The surface of porcine carbohydrate-binding protein AQN-3 covered by this antibody Fv was a stretch of β-strands and neighboring loops, where hydrophobic side chains lay among glutamines, lysines and exposed backbone.

Target: AQNKGSDDCGGFLKNYSGWISYYKALTTNCVWTIEMKPGHKIILQILPLNLTCGKEYLEVRDQRAGPDNFLKVCGGTGFVYQSSHNVATVKYSRDSHHPASSFNVYFYGIPQGAKA

Starting design: VH: EVQLVQSGAEVKKPGASVKVSCKASGYSFTDSAFHWVRQAPGQGLEWIGYIDLLIGYTTYRRKFQGRVTMTADTSTSTVYMELSSLRSEDTAVYYCARSDPLIYPPTAMAYWGQGTLVTVSS VL: DVQVTQSPSSLSASVGDRVTITCRSSQSLLSSNAANFFSWYLHKPGKAPQLLIYEVSNRASGVPDRFSGSGSGTDFTLTISSLQPEDFATYYCQQGFSFPLTFGQGTKVEIK

A model of the two together, with the target as the first chain:
Amino acid sequence: AQNKGSDDCGGFLKNYSGWISYYKALTTNCVWTIEMKPGHKIILQILPLNLTCGKEYLEVRDQRAGPDNFLKVCGGTGFVYQSSHNVATVKYSRDSHHPASSFNVYFYGIPQGAKA
Amino acid sequence: EVQLVQSGAEVKKPGASVKVSCKASGYSFTDSAFHWVRQAPGQGLEWIGYIDLLIGYTTYRRKFQGRVTMTADTSTSTVYMELSSLRSEDTAVYYCARSDPLIYPPTAMAYWGQGTLVTVSS
Amino acid sequence: DVQVTQSPSSLSASVGDRVTITCRSSQSLLSSNAANFFSWYLHKPGKAPQLLIYEVSNRASGVPDRFSGSGSGTDFTLTISSLQPEDFATYYCQQGFSFPLTFGQGTKVEIK
């Protein structure tokens, strides 16, 4: 399913593609879990990000890779992330007194059967 | 078969604009992202920006911000790059390129147009 | 922005030589995933660039076995194990992790 610019905090996403769009939430920690069919990788495109560094961040993690396979960012003009397996998480976190910012992440699956 | 066919060479005066077209063949035009890259005489490759039709997103390298516009016409499977306020330093071969997301990462440019020479001279 | 610096800027070699070209990114490409977006291209005058290597070490379709890529962190290498006449060209590396996408300055491989 696609998240269409709601203030929902986290969830479990099994669609082939969709958006994680987050606006002005009350909750300080939100986790979206994206699960594709086995044999797929997940591509995430993080659109321009204007979070307050040191107070907020966005973290993308390959759920089934080692603890060092992640991307943690607060700002920039855009990033691309690719999982090695079929499960990835997107986490938004902020300090409890800091006002929330918005962000947009597009995800989609691709088969792992890349040609040699 | 994926092919990218670009419009022909252009000669322009400083201050004018140029609009280069890139017609894509093969399926999944709207599931694609297209990059524009240029090479000035004696220089290396320079990424200008891209238009991602799948997510509806366009971004440009900062030095071109305000002078470049990238658009698409889905009815003709064509992407365009328009560069305004041309200077002699904009003389270059301009390439369009795309990835195949089923095989390659989205930012690996697997397929390239033949290039369009834009010459800016007084 | 992530800048990529290539070396050497040019080299002279003979058919059959082993050629090594290196690139260094101005920032560490975070984790092995970030490195997955590192590519190499071949470019000859009058022709479009050609993708050679993607994801650090994977050869693109139709690229001969003599081309190989490696690297991690900030350091990446393209190796041509036995240079052929058609390999005299300019080579570019490219990071595809962070926008704006950036190419190295190029390495011109010339016949000795």
């Amino acid at each position: 399913a696609q998240n269409k610019g709601s203030d929902d905090c986290g969830g479990f996403l099994k669609n082939y593609s969709g958006w994680i769009s987050y606006y002005k939430a009350l909750t300080t920690n939100c986790v979206w879990t994206i699960e594709m069919k086995p044999g797929h990788k997940i591509i995430l495109q993080i659109l321009p990000l204007n979070l307050t560094c040191g107070k907020e961040y966005l973290e993308v993690r390959d759920q089934r890779a080692g603890p060092d396979n992640f991307l943690k960012v607060c700002g920039g003009t855009g990033f691309v992330y690719q999982s090695s397996h079929n499960v990835a998480t997107v986490k938004y976190s902020r300090d409890s007194h800091h006002p929330a910012s918005s962000f947009n992440v597009y995800f989609y699956g691709i088969p792992q059967g890349a040609k040699a | 078969e994926v092919q990218l066919v670009q419009s022909g060479a252009e000669v322009k005066k400083p201050g004018a604009s140029v609009k280069v077209s890139c017609k894509a063949s093969g399926y999944s035009f709207t599931d694609s992202a297209f990059h524009w890259v240029r090479q000035a005489p004696g220089q290396g490759l320079e990424w200008i920006g891209y238009i991602d039709l799948l997510i509806g997103y366009t971004t440009y390298r900062r030095k071109f911000q305000g002078r470049v516009t990238m658009t698409a016409d889905t009815s003709t499977s064509t992407v365009y790059m328009e560069l305004s306020s041309l200077r002699s330093e904009d003389t270059a071969v301009y390439y369009c390129a795309r990835s195949d997301p089923l095989i390659y990462p989205p930012t690996a440019m697997a397929y390239w147009g033949q290039g369009t020479l834009v010459t800016v001279s007084s | 922005d992530v800048q990529v610096t290539q070396s050497p800027s040019s080299l002279s070699a003979s058919v059959g030589d082993r050629v090594t070209i290196t690139c260094r990114s101005s920032q560490s490409l975070l984790s092995s995933n970030a490195a997955n977006f590192f590519s190499w291209y071949l470019h000859k005058p009058g022709k479009a660039p050609q993708l050679l290597i993607y994801e650090v070490s994977n050869r693109a379709s139709g690229v001969p076995d003599r081309f190989s890529g490696s690297g991690s962190g900030t350091d990446f290498t393209l190796t041509i194990s036995s240079l052929q006449p058609e390999d005299f060209a300019t080579y570019y590396c490219q990071q595809g992790f962070s926008f704006p996408l950036t190419f190295g300055q190029g390495t011109k491989v010339e016949i000795k």

Numbering runs sequentially along each chain. Binder residues carry VH or VL, and unlabeled residues belong to the target. All structures and changes in binding were predicted by computation, and none was checked by measurement.

Initially, VH lay over Trp19, Ile43, Leu47, Pro48 and Tyr106, while VL covered Phe70, Leu71 and Thr77 through Gln82 and reached Lys115. Each trial was built on and compared with the template, the best design so far.

Trial 1 combined VH I55A with VL S31M. VH Ile55 had rested against Trp19 and Tyr106, and VL Ser31 had hydrogen-bonded to the Phe70 backbone. The pair was predicted to be harmful. No reliable binding geometry emerged, but alanine was probably too short to cover the aromatic rings.

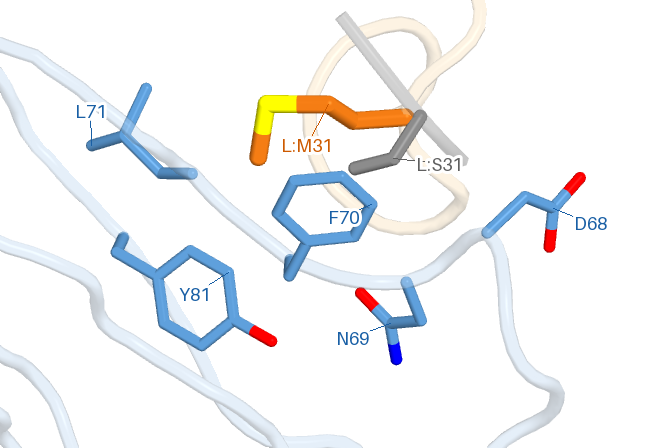
VL S31M is shown near target Asn69, Phe70 and Leu71, with the old side chain gray, the new one orange and target residues blue. The close-ups each come from a single predicted structure, whose polar contacts are dashed; the text goes by what most predictions agree on, which may be fewer bonds.

Trial 2 made VH Y57M, VL S31D and VL F97W. VH Tyr57 had touched Leu47 and Pro48 and bonded to the Thr77 backbone, while VL Ser31 and VL Phe97 had bonded to the backbones of Phe70 and Val80, respectively. The modelled interaction got weaker. The new contacts were uncertain, though methionine has neither tyrosine's ring nor its hydroxyl.

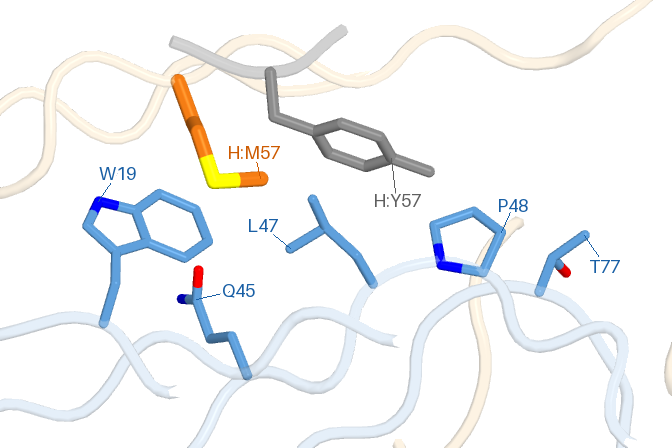
VH Y57M is shown with target Leu47, Pro48 and Thr77.

Trial 3 introduced VH P101M, VH P106T and VL F99E. VH Pro101 had grazed Tyr108 and Ile110, and VH Pro106 had leaned on Ile43. VL Phe99 had covered Gly78 and Val80, its backbone bonding to Thr77 and Gly78. The combination was computed to be unfavorable. Its placement was unresolved, but burying glutamate beside Val80 may have been costly.

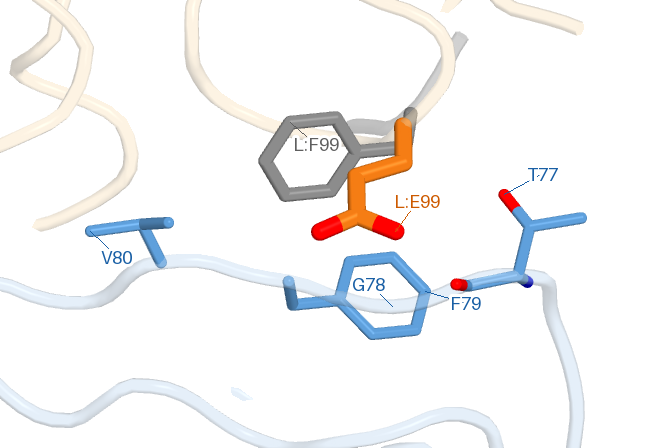
VL F99E appears beside target Thr77 through Val80.

Trial 4 joined VH Y57V, at the Leu47 and Pro48 contact, with VL F37N and VL G96L. VL Phe37 had spanned Val80, Tyr81 and Gln82, and VL Gly96 had brushed Val80. The design was predicted to bind more weakly. Without a dependable structure, lost aromatic surface and crowding near Val80 were only possible explanations.

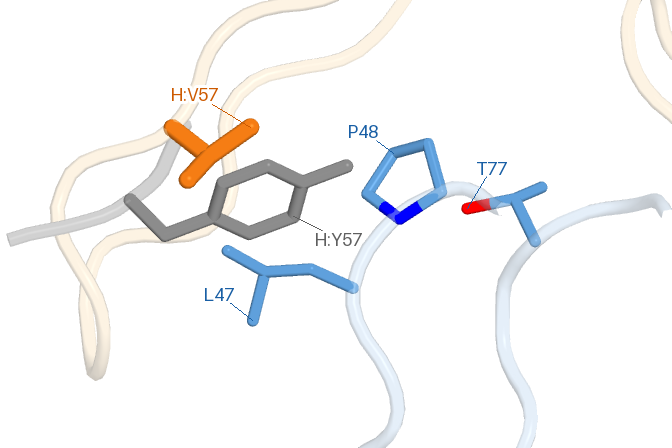
VH Y57V appears with target Leu47, Pro48 and Thr77.

Trial 5 tried VL N33D, VL N36R and VL F97W. VL Asn33 had skimmed Asn69, VL Asn36 had lacked a consistent partner, and VL Phe97 had paired backbones with Val80. The edits were predicted to be harmful. The complex was too uncertain to implicate either the new charges or the larger ring.

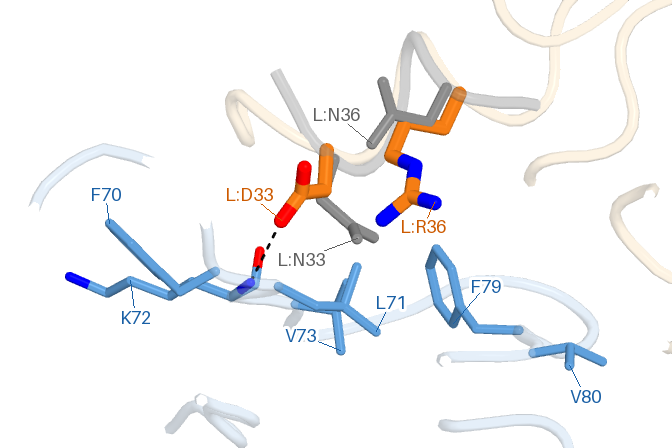
VL N33D and VL N36R are shown near target Phe70, Leu71 and Lys72, with the old binder overlaid on the new pose.

Trial 6 paired VL S31L, replacing the serine bonded to Phe70, with VL N36Y, at a position without lasting contact. The modelled interaction weakened. No trustworthy arrangement was found, so contacts could not explain why.

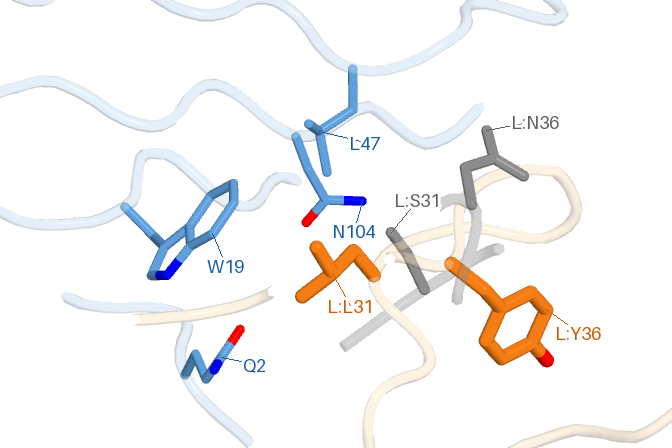
VL S31L and VL N36Y are shown near target Trp19, Leu47 and Asn104, with the old binder overlaid on the new pose.

Trial 7 made VH L54R, VH P106D and VL F97G, whose original residues had met Tyr106, Ile43 and the Val80 backbone, respectively. The set was computed to be unfavorable. Its geometry was unclear, but charged groups at hydrophobic contacts would probably shed water with little compensation.

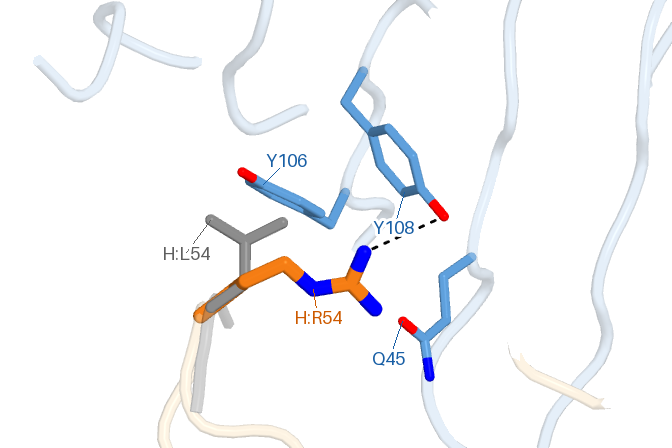
VH L54R is drawn with target Gln45, Tyr106 and Tyr108.

Trial 8 again applied VH Y57V beside Leu47 and Pro48, now with VL P100S, where proline had lightly touched Thr77. Weaker binding was predicted, with no settled placement. Valine may have lacked tyrosine's reach, or serine may have loosened its loop.

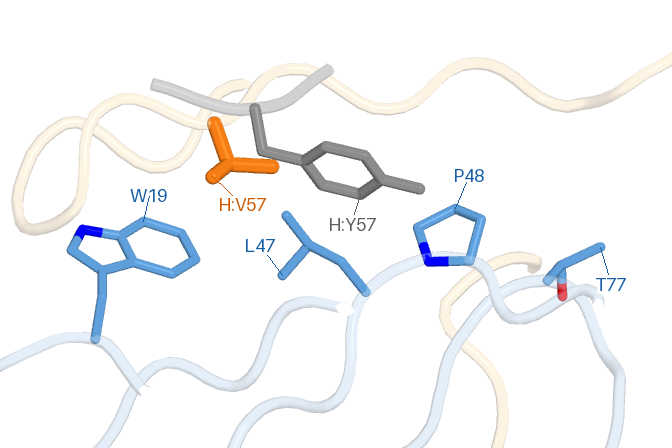
VH Y57V is drawn with target Trp19, Leu47, Pro48 and Thr77.

Trial 9 coupled VL N33L, at the faint Asn69 contact, with VL F99Y, at the ring covering Gly78 and Val80. The pair was predicted to be slightly harmful. New contacts could not be assigned, though keeping an aromatic ring may have limited the cost.

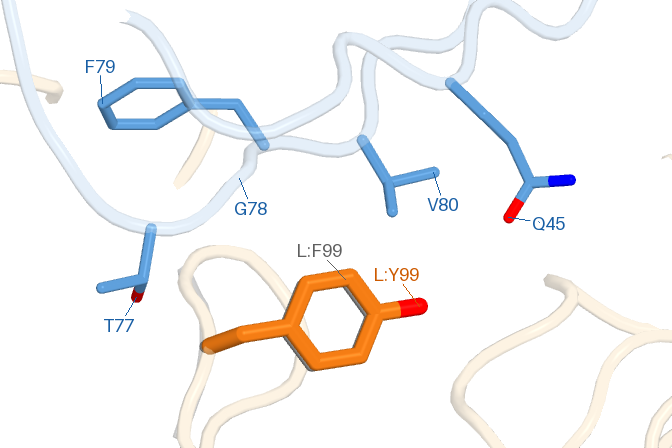
VL F99Y is shown with target Gln45 and Thr77 through Val80.

Trial 10 combined the same VL F99Y with VH P101R and VH T107S. VH Pro101 had just reached Tyr108 and Ile110, and VH Thr107 had just reached Val80. The design was predicted to bind more weakly, leaving the starting design as the template. Its structure was unreliable, but arginine may have suited its largely nonpolar neighbors poorly.

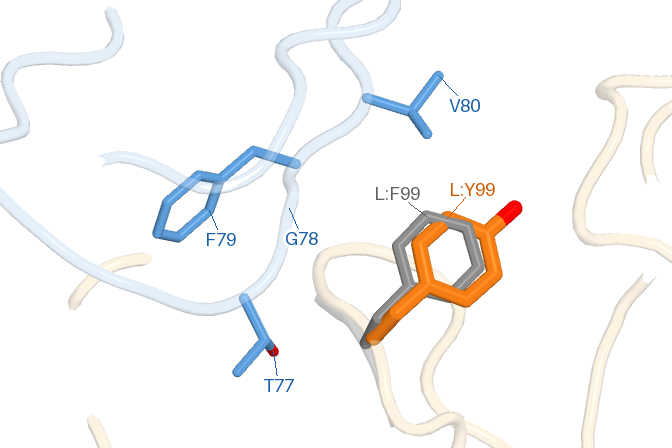
VL F99Y appears beside target Thr77 through Val80.

Trial 11 altered CDR-L1 with VL L30Y, VL S31K and VL N36Q. VL Leu30 had lain against Leu71, VL Ser31 had bonded to Phe70, and VL Asn36 had had no regular partner. The edits were computed to be unfavorable. The loop may have struggled with the extra bulk, although no dependable model showed this.

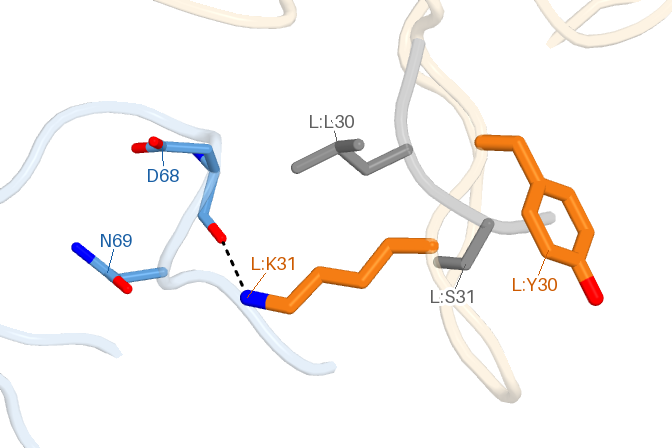
VL S31K and VL L30Y are shown near target Asp68 and Asn69, with the old binder overlaid on the new pose.

Trial 12 made VH P101L, VL S31Q and VL F37L. VH Pro101 had grazed Tyr108 and Ile110, VL Ser31 had bonded to Phe70, and VL Phe37 had covered Val80 through Gln82. The design was predicted to bind far more tightly and became the template.

VH Leu101 kept the same light contacts, VL Gln31 only brushed Phe70 and Leu71, and VL Leu37 held Val80 and Gln82 but left Tyr81. Elsewhere, VL Ser61 met Ala116. These contacts did not explain so large a gain. Leucine at VL 37 perhaps fitted more easily while staying hydrophobic, but no edit was tested alone.

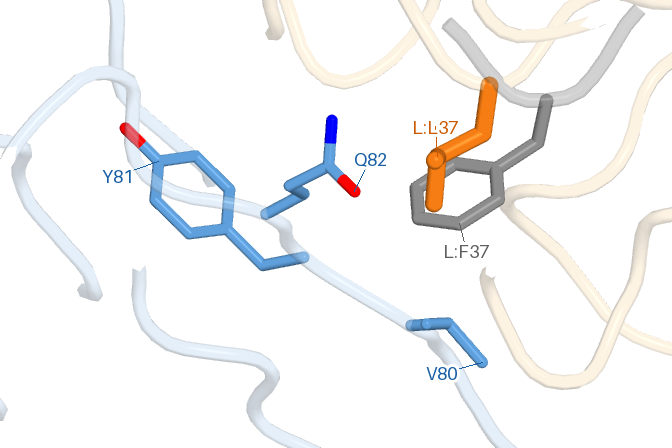
VL F37L is shown with target Val80, Tyr81 and Gln82.

Trial 13 introduced VH L102Y, VL S32G and VL F99L. VH Leu102 had skimmed Pro111 and Ala114, VL Ser32 had rested on Leu71, and VL Phe99 had engaged Thr77, Gly78 and Val80. The modelled interaction got much weaker.

VH Tyr102 settled against Pro111, VL Gly32 paired backbones with Asp68, and VL Leu99 retained its predecessor's partners. However, the binder shifted, separating VH Asp52 from Gln45, VH Tyr57 from Pro48 and VH Pro106 from Val80. Reasonable local contacts apparently came with a poorer overall fit.

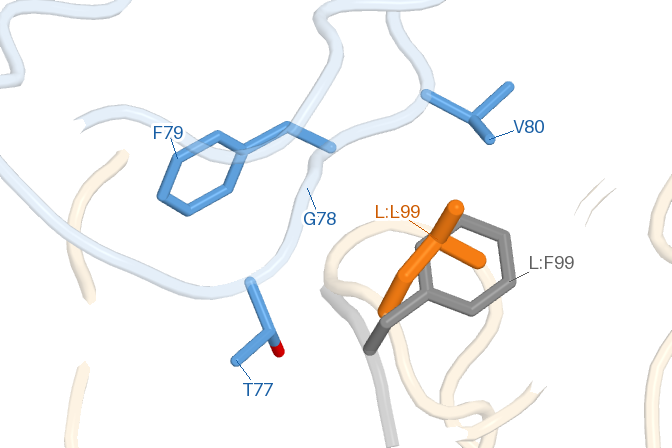
VL F99L is drawn with target Thr77 through Val80.

Trial 14 tried VH D52N, VL Q31Y and VL N36S. VH Asp52 had hydrogen-bonded to Gln45, VL Gln31 had brushed Phe70 and Leu71, and VL Asn36 had remained unengaged. The edits were predicted to be harmless, with about equal binding, and were not kept. VL Tyr31 lay against Phe70 and paired backbones with it, while VH Asn52 only grazed Gln45 and contacts with Pro48 and Ala116 were lost. Gains and losses probably balanced.

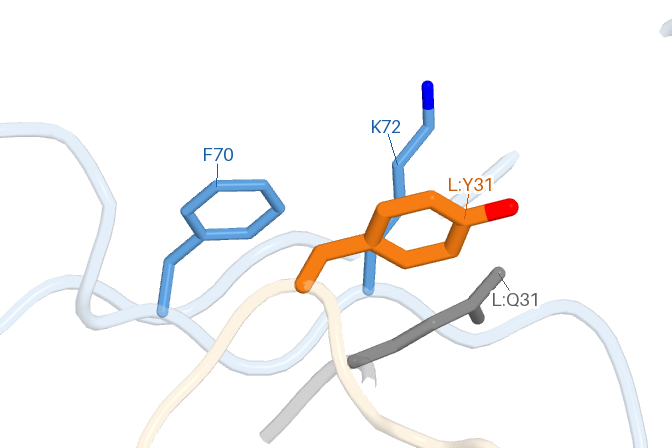
VL Q31Y appears with target Phe70 and Lys72.

Trial 15 paired VH D52N, again at the Gln45 bond, with VH A108V, where alanine had made no persistent contact. The pair was predicted to be helpful and entered the template. Neither new residue consistently touched the target, but VH Pro105 now pressed against Ile43. The effect may have been indirect, through a reshaped CDR-H3 or the removal of a charge near the interface.

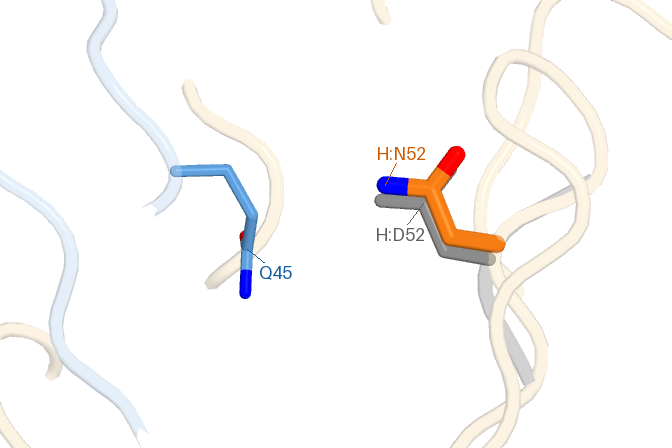
VH D52N is shown with target Gln45.

Trial 16 made VL N33W, VL E55S and VL F99T. In this template, VL Asn33 had bonded to Asp62, VL Glu55 had formed a salt bridge with Lys41 and touched Gln82, and VL Phe99 had covered Gly78 and Val80. The set was computed to be strongly unfavorable.

VL Trp33 spread over Phe70, Leu71 and Tyr81, VL Ser55 bonded to Gln82, and VL Thr99 added hydrogen bonding to Thr77. These gains likely failed to repay the lost salt bridge and aromatic packing, since a new hydrogen bond often merely replaces one to water.

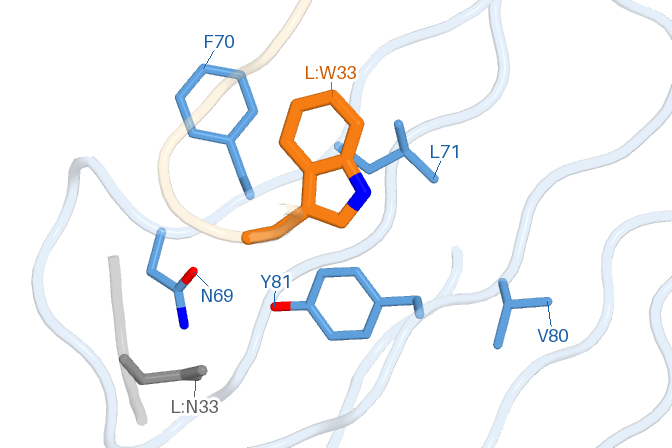
VL N33W is shown near target Asn69, Phe70, Leu71 and Tyr81, with the old binder overlaid on the new pose.

Trial 17 combined VL N33D, VL L37H and VL F97Q. VL Asn33 had bonded to Asp62, VL Leu37 had touched Val80 and Gln82, and VL Phe97 had paired backbones with Val80. The design was predicted to bind far more weakly. VL Asp33 sat near the similarly charged Asp68, VL His37 added a bond to the Val80 backbone, and VL Gln97 kept the backbone pairing, but VL Phe99 lost Val80. Repulsion and greater polarity around Val80 were plausible causes.

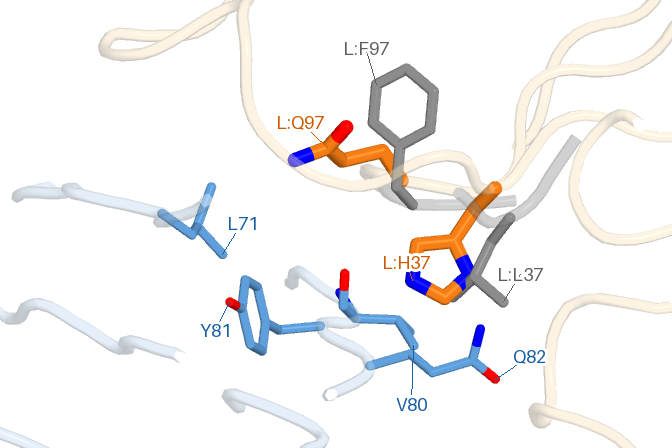
VL L37H and VL F97Q appear with target Leu71 and Val80 through Gln82.

Trial 18 applied VH Y50L and VH P105V. The tyrosine had hydrogen-bonded to Gln45, and the proline had rested on Ile43. The modelled interaction got weaker. VH Val105 reached Ile43, Val80 and Gln82, but VH Leu50 found no stable partner and VH Ile55 also left Gln45. Losing hold of that glutamine may have outweighed the wider packing.

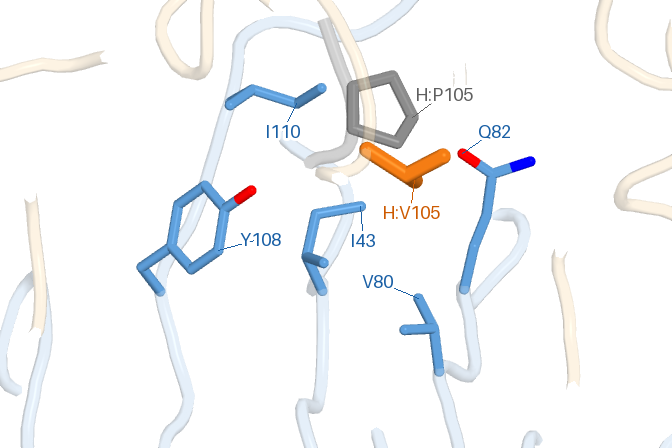
VH P105V is drawn with target Ile43, Val80 and Gln82.

Trial 19 introduced VH I103W, VH P106M and VL S61I. VH Ile103 had lain along Ala114 through Ala116, VH Pro106 had touched Ile43 and Val80, and VL Ser61 had no lasting contact in this template. The edits were predicted to be slightly helpful and were kept.

VH Trp103 met Pro111 and Lys115, and VL Ile61 met Lys115 and Ala116. VH Met106 extended across Ile43, Gln45, Val80 and Tyr108, its backbone bonding to Tyr108. The larger nonpolar side chains probably filled space better, partly offset by contacts lost elsewhere at Gln45 and Phe79.

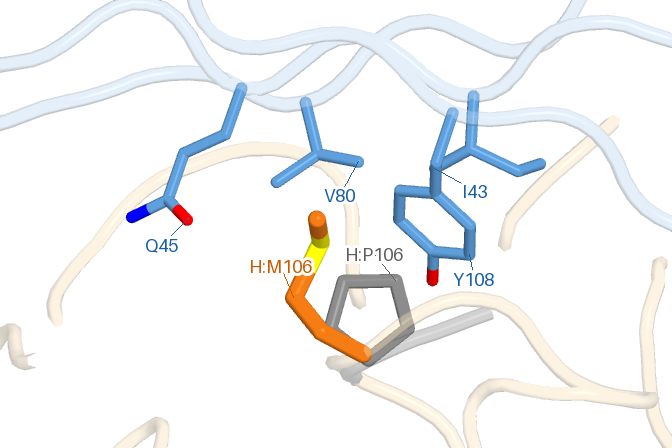
VH P106M is shown with target Ile43, Gln45, Val80 and Tyr108.

This design was the best overall and was predicted to bind far more tightly than the start. It carried VH D52N, P101L, I103W, P106M and A108V, together with VL S31Q, F37L and S61I.

Final design: VH: EVQLVQSGAEVKKPGASVKVSCKASGYSFTDSAFHWVRQAPGQGLEWIGYINLLIGYTTYRRKFQGRVTMTADTSTSTVYMELSSLRSEDTAVYYCARSDLLWYPMTVMAYWGQGTLVTVSS VL: DVQVTQSPSSLSASVGDRVTITCRSSQSLLQSNAANLFSWYLHKPGKAPQLLIYEVSNRAIGVPDRFSGSGSGTDFTLTISSLQPEDFATYYCQQGFSFPLTFGQGTKVEIK

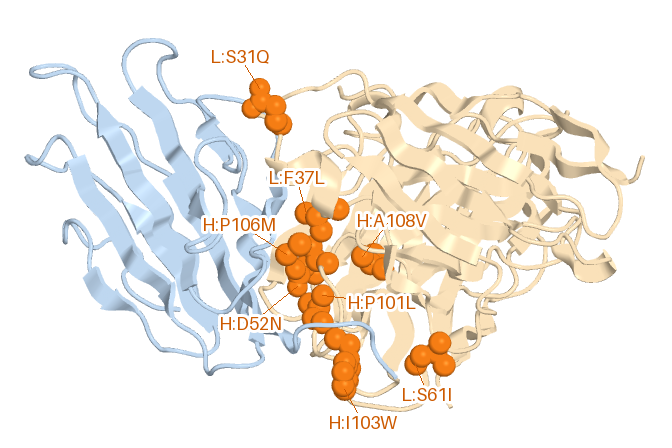
The whole final complex shows the target in pale blue, the binder in pale orange and the changed side chains as orange spheres.

Because the edits came in groups, preferences at single positions remained inferences. The predictions favored a hydrophobic center over Ile43, Val80 and Tyr108, supplied by VL Leu37, VH Leu101, VH Pro105 and VH Met106. Beside it, VL Phe97 and VL Phe99 made backbone bonds along Thr77 to Val80, and every design replacing either ring fared worse, even when those bonds survived. VH Leu54, VH Ile55 and VH Tyr57 gave nonpolar cover to Tyr106, Trp19 and Leu47, while bulky VH Trp103 and VL Ile61 met the target's C-terminal end.

Around this center, the predictions favored matched polar partners: VH Tyr50 for Gln45, VL Glu55 for Lys41 and VH Asp100 for Lys115. VL position 31 accommodated glutamine or tyrosine, and VH position 52 a neutral asparagine. They disfavored charged or polar replacements in the hydrophobic center, acid at VL 33 near Asp68, and giving up aromatic packing or a salt bridge for extra hydrogen bonds.